The surface this antibody covers on ribonuclease VapC22 from Rhodobacterales mixes helix and loop, and is rich in charge. VapC proteins are best known as the toxin half of bacterial toxin–antitoxin pairs. Basic side chains dominate one side of the patch, where the light chain sits, while the heavy chain spans a proline-containing loop and a stretch with several acidic residues. Every structure and every outcome described here is a computed prediction; none of it comes from an assay.

Target sequence: MSRYLLDTHAWAFLHLDRSRMPVATLQTLEQADEIFISPISAFEIAQKVRIGKWPEAAPLLTRFAELVGRDGTREATLTAEISLHAGVMDWPHRDPFDRILAATAEVLDLTLVTMDRAFATRSGLRTFW

Starting antibody, heavy-chain and light-chain variable domains: VH: QVQLQQSGPELVRPGVSVKISCKGSGYKFTDYLMHWVKQSHAESLEWIGVIIPNNGKTNYNQKFKDKATMTVDISSSTAYLELARLTSEDSAIYYCARFQSKYSDESYWGQGTLVTVSS VL: DIVMTQTPKFLLVSAGDKVTITCKASQSVADDLTWYQQKPGQSPKLLIYYDDTRATGVPDRFTGSGYGTDFTFTISTVQAEDLAVYFCQQQFSRTDTFGGGTKVEIK

The two are predicted to dock like this:
Amino acid sequence: MSRYLLDTHAWAFLHLDRSRMPVATLQTLEQADEIFISPISAFEIAQKVRIGKWPEAAPLLTRFAELVGRDGTREATLTAEISLHAGVMDWPHRDPFDRILAATAEVLDLTLVTMDRAFATRSGLRTFW
Amino acid sequence: QVQLQQSGPELVRPGVSVKISCKGSGYKFTDYLMHWVKQSHAESLEWIGVIIPNNGKTNYNQKFKDKATMTVDISSSTAYLELARLTSEDSAIYYCARFQSKYSDESYWGQGTLVTVSS
Amino acid sequence: DIVMTQTPKFLLVSAGDKVTITCKASQSVADDLTWYQQKPGQSPKLLIYYDDTRATGVPDRFTGSGYGTDFTFTISTVQAEDLAVYFCQQQFSRTDTFGGGTKVEIK
């Protein structure tokens, strides 16, 4: 079964500007059995819009629940187990959003859809773009 | 202390290949991406590509795909850049670099390796 | 590839002047915009990353701002030691690109 977790920017591109995604990535997602989005991505979008760091993502704030439910995309559970794993992972990458996304993918056995090359330094994490 | 130590200057003839080394010390080599950058002039930096040391996978700038080959030797914590079929346009300073991330300002550049292609 | 257009190419200024350098991206790079300083004979040094975050040890006179396609780097009161070439870089796409550089000279 193909089960994917979208990183924050991948999910935003999917809904705001698909021209920023490779055609092969879009085709793969269209055929996926499960697609997940993390609650931490909702927080990241909301925070970056609030502080002026991502103004074009503002429509996603009001449409988050609609987009998640309508497309068959599921919200990944952010548990204490995932949060603790993110905090203690032997990975020097310090970005807490990325650490939570990596931990979510590892605990839930998902492939992370991301254009960020930094995830490649996390041994054992499956990534796709 | 993190250090990227590059091999010394190369004076080479056109058509030959050169292989530049970059030894990383003071950190776990496989935890970080290694980038290569070309500087032809004081005001000209070009990204050549990046290599993932733990699995050897690479991503090249398309401009350098047929010119440059990046490899690593994990046992010696050393990255390599090989430049093929050199021409005068390849004369430049070549840097290896470890770039910062969002929550880490740890940015390290090698001292640069001057490659001079003489006719 | 995302083209980074950096202006101006050259500035000759007096100590104490304000320096302003701009970078324009051909498409949005969000806030993933980095500024480097390269003094003569040295490797590039990180000044500012993620648009406006100063690296450790970088003086307050260096600031960055912007988002998306339009970015500004400022030296509020330039000092003699700031003689360098300054570069912007985007790391948002899978192919990194640099601006064309700005040479700052102090008279």
């Amino acid at each position: 079964m193909s089960r994917y977790l979208l990183d924050t920017h991948a999910w935003a591109f999917l809904h705001l500007d698909r021209s920023r995604m490779p055609v092969a990535t879009l085709q793969t997602l269209e055929q996926a059995d499960e697609i997940f989005i993390s609650p931490i991505s909702a927080f990241e979008i909301a925070q970056k819009v609030r502080i002026g760091k991502w103004p074009e993502a503002a429509p996603l704030l009001t449409r988050f629940a609609e987009l998640v439910g309508r497309d068959g995309t599921r919200e990944a559970t952010l548990t204490a187990e995932i949060s603790l794993h993110a905090g203690v992972m032997d990975w020097p990458h310090r970005d807490p959003f990325d650490r939570i996304l990596a931990a979510t993918a590892e605990v839930l056995d998902l492939t992370l859809v991301t254009m960020d090359r930094a995830f490649a330094t996390r041994s054992g994490l499956r990534t796709f773009w | 202390q993190v250090q990227l130590q590059q091999s010394g200057p190369e004076l080479v003839r056109p058509g030959v290949s050169v292989k530049i080394s970059c030894k990383g010390s003071g950190y776990k080599f496989t935890d970080y991406l290694m980038h290569w950058v070309k500087q032809s002039h004081a005001e000209s930096l070009e990204w050549i590509g990046v290599i993932i040391p733990n699995n050897g996978k690479t991503n090249y700038n398309q401009k350098f795909k047929d010119k440059a080959t990046m490899t690593v030797d994990i046992s010696s914590s050393t990255a390599y850049l090989e430049l093929a079929r050199l021409t005068s346009e390849d004369s430049a300073i070549y840097y290896c670099a470890r770039f910062q991330s969002k929550y880490s300002d740890e940015s390290y550049w090698g001292q640069g390796t001057l490659v001079t292609v003489s006719s | 590839d995302i083209v980074m257009t950096q202006t101006p190419k050259f500035l000759l200024v007096s100590a104490g002047d304000k320096v302003t350098i701009t970078c324009k991206a051909s498409q949005s790079v969000a806030d993933d915009l980095t500024w480097y300083q390269q003094k003569p004979g040295q490797s590039p040094k990180l000044l500012i990353y993620y648009d406006d975050t100063r690296a450790t040890g970088v003086p307050d006179r260096f600031t960055g701002s912007g988002y998306g396609t339009d970015f500004t780097f400022t030296i509020s009161t330039v000092q003699a030691e700031d003689l360098a070439v300054y570069f912007c870089q985007q790391q948002f796409s899978r192919t990194d690109t640099f601006g064309g550089g700005t040479k700052v000279e102090i008279k």

Residues are numbered sequentially along each chain. In the starting model, light-chain D51 and D52 form salt bridges with target K53, and light-chain D96 forms one with target R117. Light-chain F92 packs against target H9 and F13. On the other side, heavy-chain D31 and Y32 lie against target P92, and heavy-chain L33 and V50 rest on target R117. This antibody is the first reference.

The first candidate carries heavy-chain N to L at position 59 and light-chain D to I at position 96. The pair is predicted to leave the hold of the binder on the target far looser than in the reference, which stays as it was. In the reference, heavy-chain N59 only grazes target R117, while light-chain D96 is salt-bridged to it. The new model settles into no dependable pose, so there are no new contacts to compare. Isoleucine cannot answer the arginine's charge, which probably contributes, but the two substitutions are not separated.

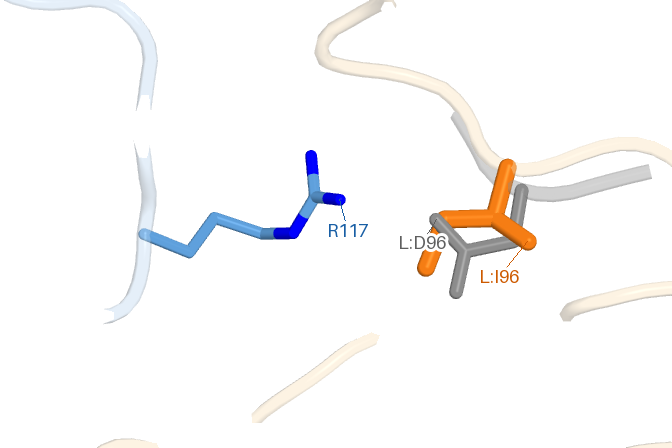
Light-chain D to I at position 96, with the old side chain in gray, the new one in orange and target R117 in blue. Here and below, any dashes link polar atoms that lie close in one sampled model; only those that persist from model to model count as bonds in the text.

The next candidate combines heavy-chain L to Y at position 33 with heavy-chain H to K at position 35. The predicted binding call for this pair against the target is a large loss, and the reference stands. Heavy-chain L33 packs on target R117 and T121, and H35 lies at the edge of R117. Again no reliable pose emerges. A lysine placed near an arginine invites charge repulsion, a plausible reason, though the tyrosine may matter as well.

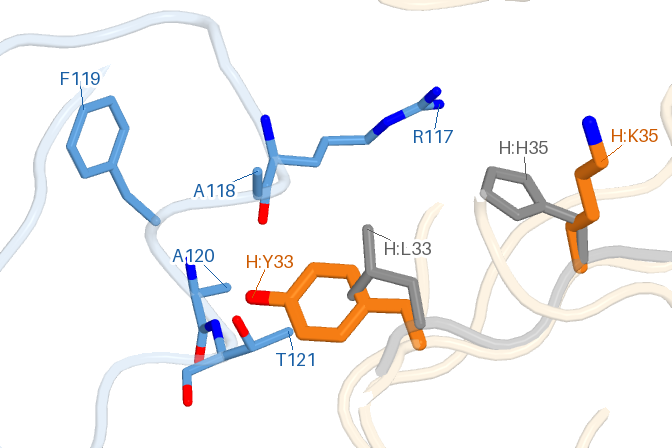
Heavy-chain L to Y at position 33 and H to K at position 35, laid onto the earlier design's pose, near target R117, A118, F119, A120 and T121.

Now light-chain S to D at position 93. Carrying it, the binder is predicted to bind better than the reference, and it becomes the new one. S93 makes only slight contact with target M115; D93 touches M115 and R117, both lightly. Light-chain D31 loses its packing on target K53, and light-chain Y67 its hydrogen bond to target E56. An acid near R117 may help through charge attraction, although the contacts gained are thin.

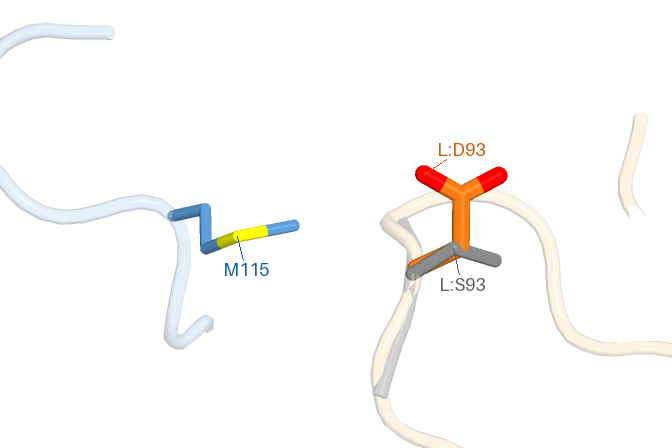
Light-chain S to D at position 93, beside target M115.

Heavy-chain Y to D at position 103 yields a binder that, compared to the reference, is predicted to grip the target just as firmly; the reference is kept. Y103 packs on target R94, D95 and P96, and its backbone hydrogen-bonds to R94. D103 keeps the packing on R94 and D95 but puts an acid close to acidic D95. Meanwhile heavy-chain K102 gains salt bridges with target D95 and D98, which may offset that repulsion.

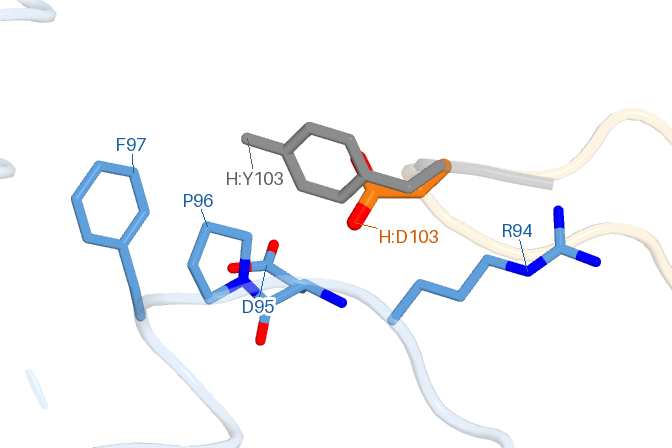
Heavy-chain Y to D at position 103, with target R94, D95, P96 and F97.

Heavy-chain I to V at position 52 comes together with heavy-chain S to Q at position 101. The pair is predicted to leave the hold of the binder on the target tighter than the reference does, and both substitutions are carried forward. V52 packs on target A120 just as I52 does. Q101 grazes target H93, as S101 does, and now A118 too. Contacts this similar do not explain the gain, nor do they show which substitution supplies it.

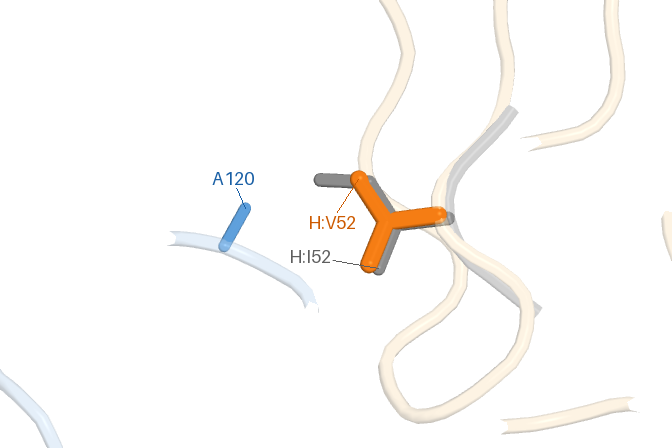
Heavy-chain I to V at position 52, against target A120.

Heavy-chain Y to D at position 103 returns, joined by light-chain A to I at position 30. The predicted binding call for the pair is a gain, and this candidate becomes the reference. D103 packs on target R94 and still sits near D95, while heavy-chain K102 forms a salt bridge with target D98. A30 has no steady contact; I30 packs on target W54. Since the aspartate was neutral on its own in an earlier background, the greasy contact with tryptophan is the likelier source, though not a proven one.

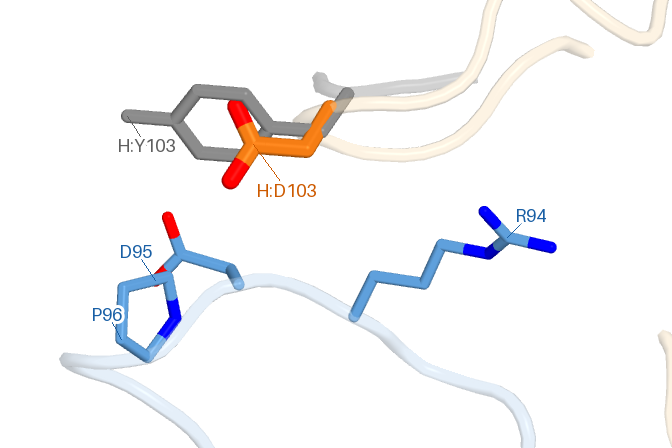
Heavy-chain Y to D at position 103, with target R94, D95 and P96.

Carrying light-chain S to Y at position 28, the binder is predicted to bind worse than the reference, which is retained. S28 hydrogen-bonds to target R20 through its backbone and also to target E56. Y28 keeps the backbone bond but only packs on E56. Heavy-chain Q101 gains a hydrogen bond to target H93, which evidently does not compensate. The larger aromatic ring may simply suit this polar spot less well than a small hydroxyl side chain.

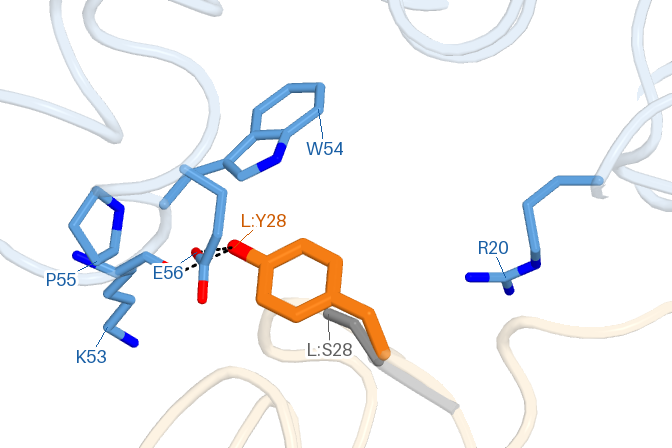
Light-chain S to Y at position 28, with target R20, K53, W54, P55 and E56.

Heavy-chain Y to L at position 32 with heavy-chain K to M at position 102 yields a binder predicted to grip the target far less firmly than the reference, so neither is kept. Y32 packs on target P92; L32 has no steady contact. K102 forms salt bridges with target D98 and D116, whereas M102 only packs on D95. Losing a positive charge among acids is a likely cause, but the missing aromatic contact could share the blame.

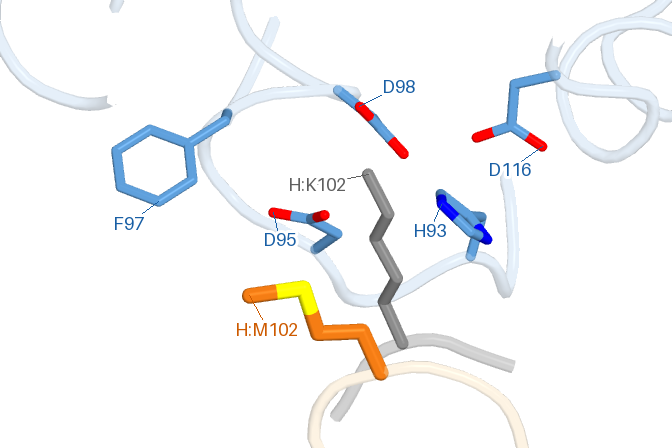
Heavy-chain K to M at position 102, with target H93, D95, F97, D98 and D116.

Light-chain D to F at position 52 is predicted to leave the hold of the binder on the target looser than in the reference, which does not change. D52 is salt-bridged to target K53, while F52 merely packs on it. Light-chain D31 picks up a salt bridge with K53, yet the prediction still falls. The simplest inference is that this lysine prefers an acid to a neutral ring.

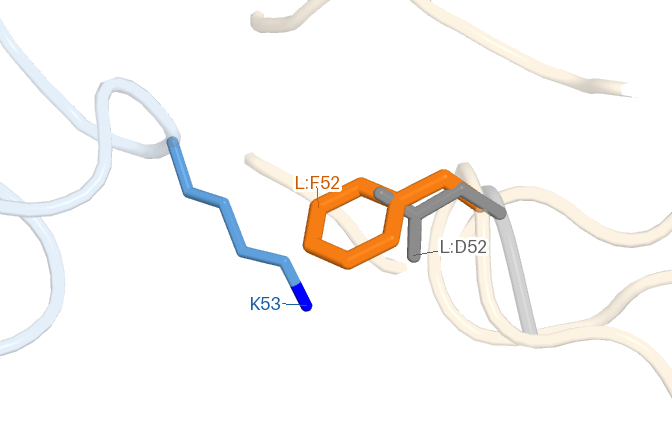
Light-chain D to F at position 52, facing target K53.

The predicted binding call for light-chain R to Q at position 94 is no change, and the reference keeps its arginine. R94 hydrogen-bonds to the backbone of target M115, packs on M115 and W129, and uses its own backbone to hydrogen-bond to R117. Q94 retains both hydrogen bonds and the packing on W129, losing only that on M115. Glutamine is also polar and fairly long, which probably explains why it serves.

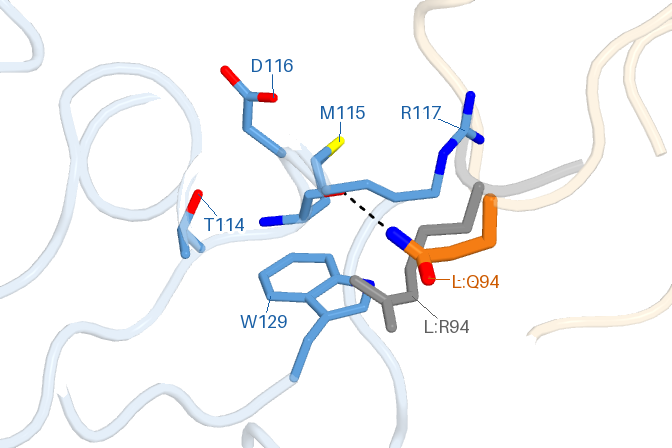
Light-chain R to Q at position 94, with target T114, M115, D116, R117 and W129.

Carrying light-chain I to L at position 30, the binder is predicted to bind worse than the reference, and I30 remains. Both side chains pack on target W54. Around them, light-chain D31 exchanges a salt bridge with target K48 for one with K53, and light-chain Q27 loses its packing on target R20. Leucine is as greasy as isoleucine, so the difference may lie in side-chain shape; the contacts alone do not settle it.

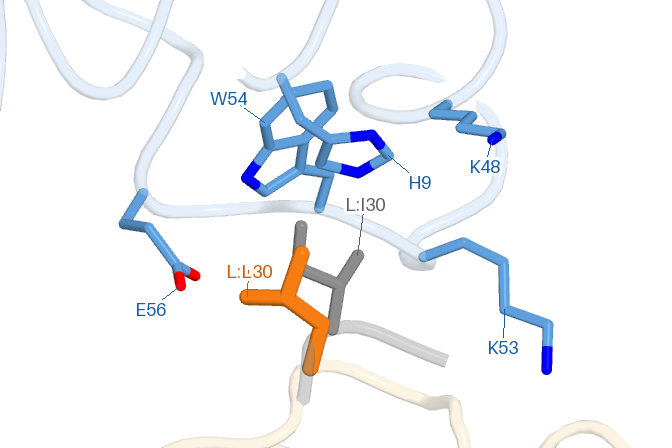
Light-chain I to L at position 30, with target H9, K48, K53, W54 and E56.

Heavy-chain D to Q at position 31, paired with light-chain D to E at position 93, yields a binder predicted to grip the target just as firmly as the reference, which is left in place. Q31 still packs on target P92 and adds a hydrogen bond to the backbone of D90. E93 gives up the backbone hydrogen bond that D93 makes to R117 but forms a salt bridge with R20. An acid at position 93 still has a basic partner, which may be why little is lost.

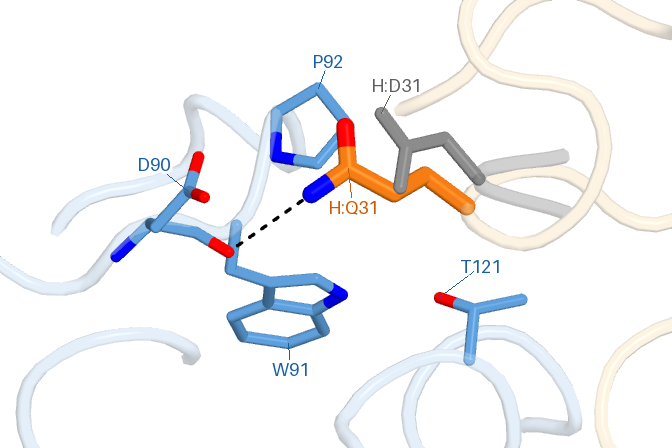
Heavy-chain D to Q at position 31, with target D90, W91, P92 and T121.

Light-chain I to K at position 30 joins light-chain D to S at position 96. Together they are predicted to leave the hold of the binder on the target far looser than in the reference, which persists. K30 still packs on target W54 and adds packing and a hydrogen bond to H9. S96, however, has no steady contact where D96 is salt-bridged to target R117. Loss of that charge pair is the likelier cause, though K30 is not tested alone.

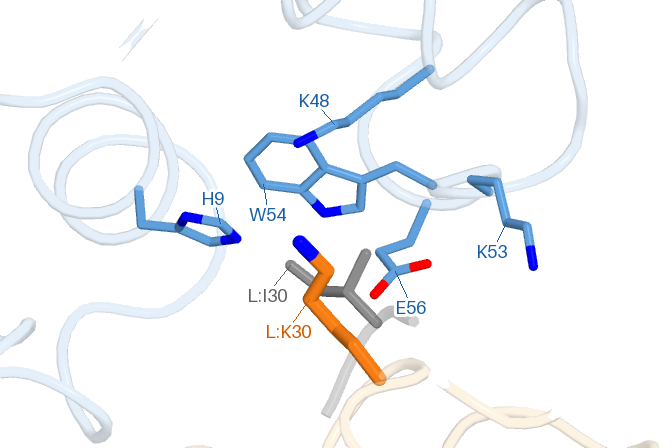
Light-chain I to K at position 30, with target H9, K48, K53, W54 and E56.

With light-chain I to T at position 30 and light-chain D to F at position 96, the predicted binding call is a large loss, and the reference holds. T30 grazes target H9 and E56 instead of packing on W54. F96 finds no steady contact, and the salt bridge to R117 is gone. Heavy-chain N59 gains a hydrogen bond to R117 without rescuing the prediction. The missing acid probably weighs on the result, but the smaller, more polar T30 may too.

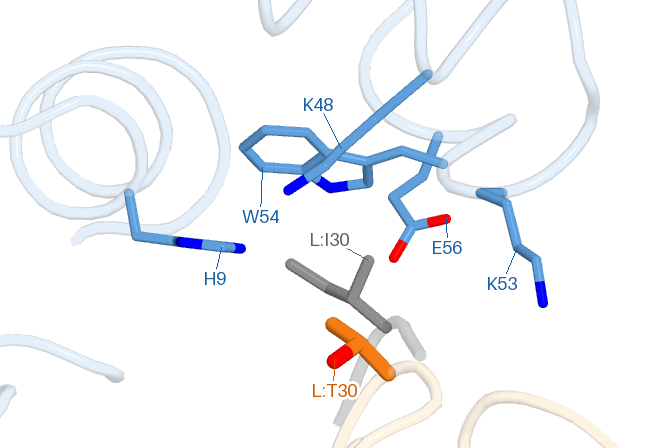
Light-chain I to T at position 30, with target H9, K48, K53, W54 and E56.

Carrying heavy-chain Y to L at position 32 and light-chain R to N at position 94, the binder is predicted to bind worse than the reference, which is unchanged. L32 loses the packing on target P92 and only brushes T121. N94 packs on R117 but loses M115 and W129. Light-chain D96, itself unaltered, also loses its salt bridge with R117. Asparagine is probably too short to replace arginine here, though L32 clouds the reading.

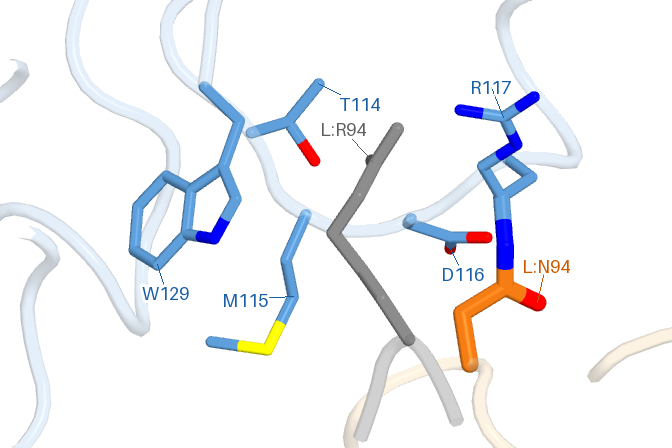
Light-chain R to N at position 94, with target T114, M115, D116, R117 and W129.

Heavy-chain Y to L at position 32, now with light-chain D to E at position 31, yields a binder predicted to grip the target far less firmly than the reference, and neither substitution is adopted. L32 again has no steady contact, so the packing on target P92 disappears. E31 keeps the salt bridge with target K48 and the packing on K53. Since the acid's contacts survive, the lost aromatic is the more likely culprit, although the pair is not separated.

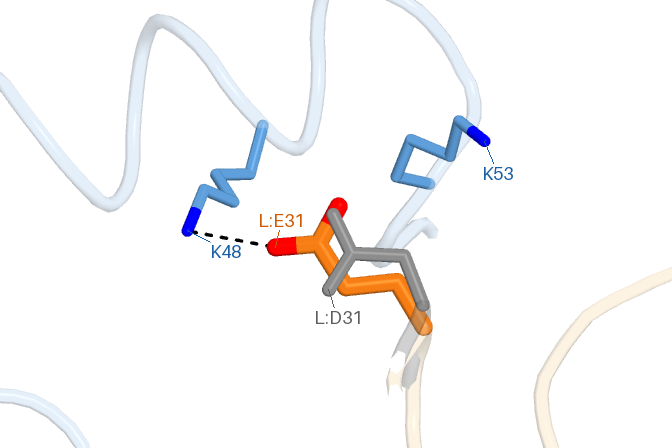
Light-chain D to E at position 31, with target K48 and K53.

The best design overall is therefore the one carrying heavy-chain I52V, S101Q and Y103D with light-chain A30I and S93D. It is predicted to bind far better than the starting antibody.

Best design, heavy-chain and light-chain variable domains: VH: QVQLQQSGPELVRPGVSVKISCKGSGYKFTDYLMHWVKQSHAESLEWIGVIVPNNGKTNYNQKFKDKATMTVDISSSTAYLELARLTSEDSAIYYCARFQQKDSDESYWGQGTLVTVSS VL: DIVMTQTPKFLLVSAGDKVTITCKASQSVIDDLTWYQQKPGQSPKLLIYYDDTRATGVPDRFTGSGYGTDFTFTISTVQAEDLAVYFCQQQFDRTDTFGGGTKVEIK

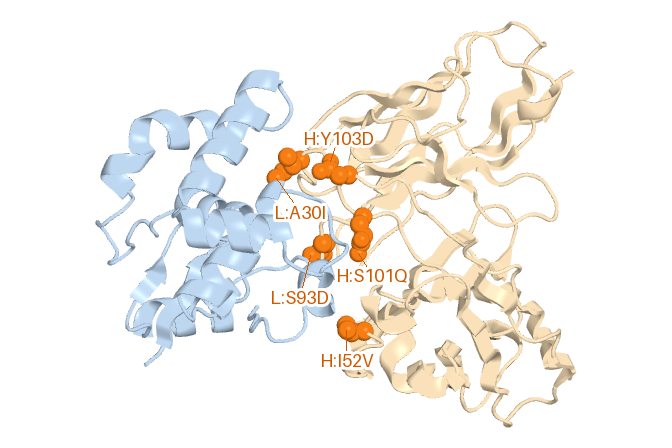
The whole final complex, with the target in pale blue, the binder in pale orange and the side chains that differ from the start as orange spheres.

What the predictions favor on this target is, above all, acids facing its basic residues. Light-chain position 52 wants an aspartate for K53, as the lone phenylalanine substitution shows. Position 96 appears to want one for R117: isoleucine, serine and phenylalanine all accompany large losses, though always with a second substitution. Position 93 favors aspartate over serine, and glutamate seems tolerable. At light-chain position 30, isoleucine against W54 is favored over leucine, while lysine and threonine remain unresolved. Position 28 prefers a small polar serine to tyrosine, and position 94 a long polar side chain, either arginine or glutamine.

On the heavy chain, an aromatic at position 32 against P92 looks valuable, since leucine there comes with a loss every time, though never alone. A lysine at position 102 suits the acidic D98 and D116, again with that doubt. Position 103 accepts tyrosine or aspartate. The things to avoid are neutral side chains where an acid meets K53 or R117 and, more tentatively, added positive charge beside R117.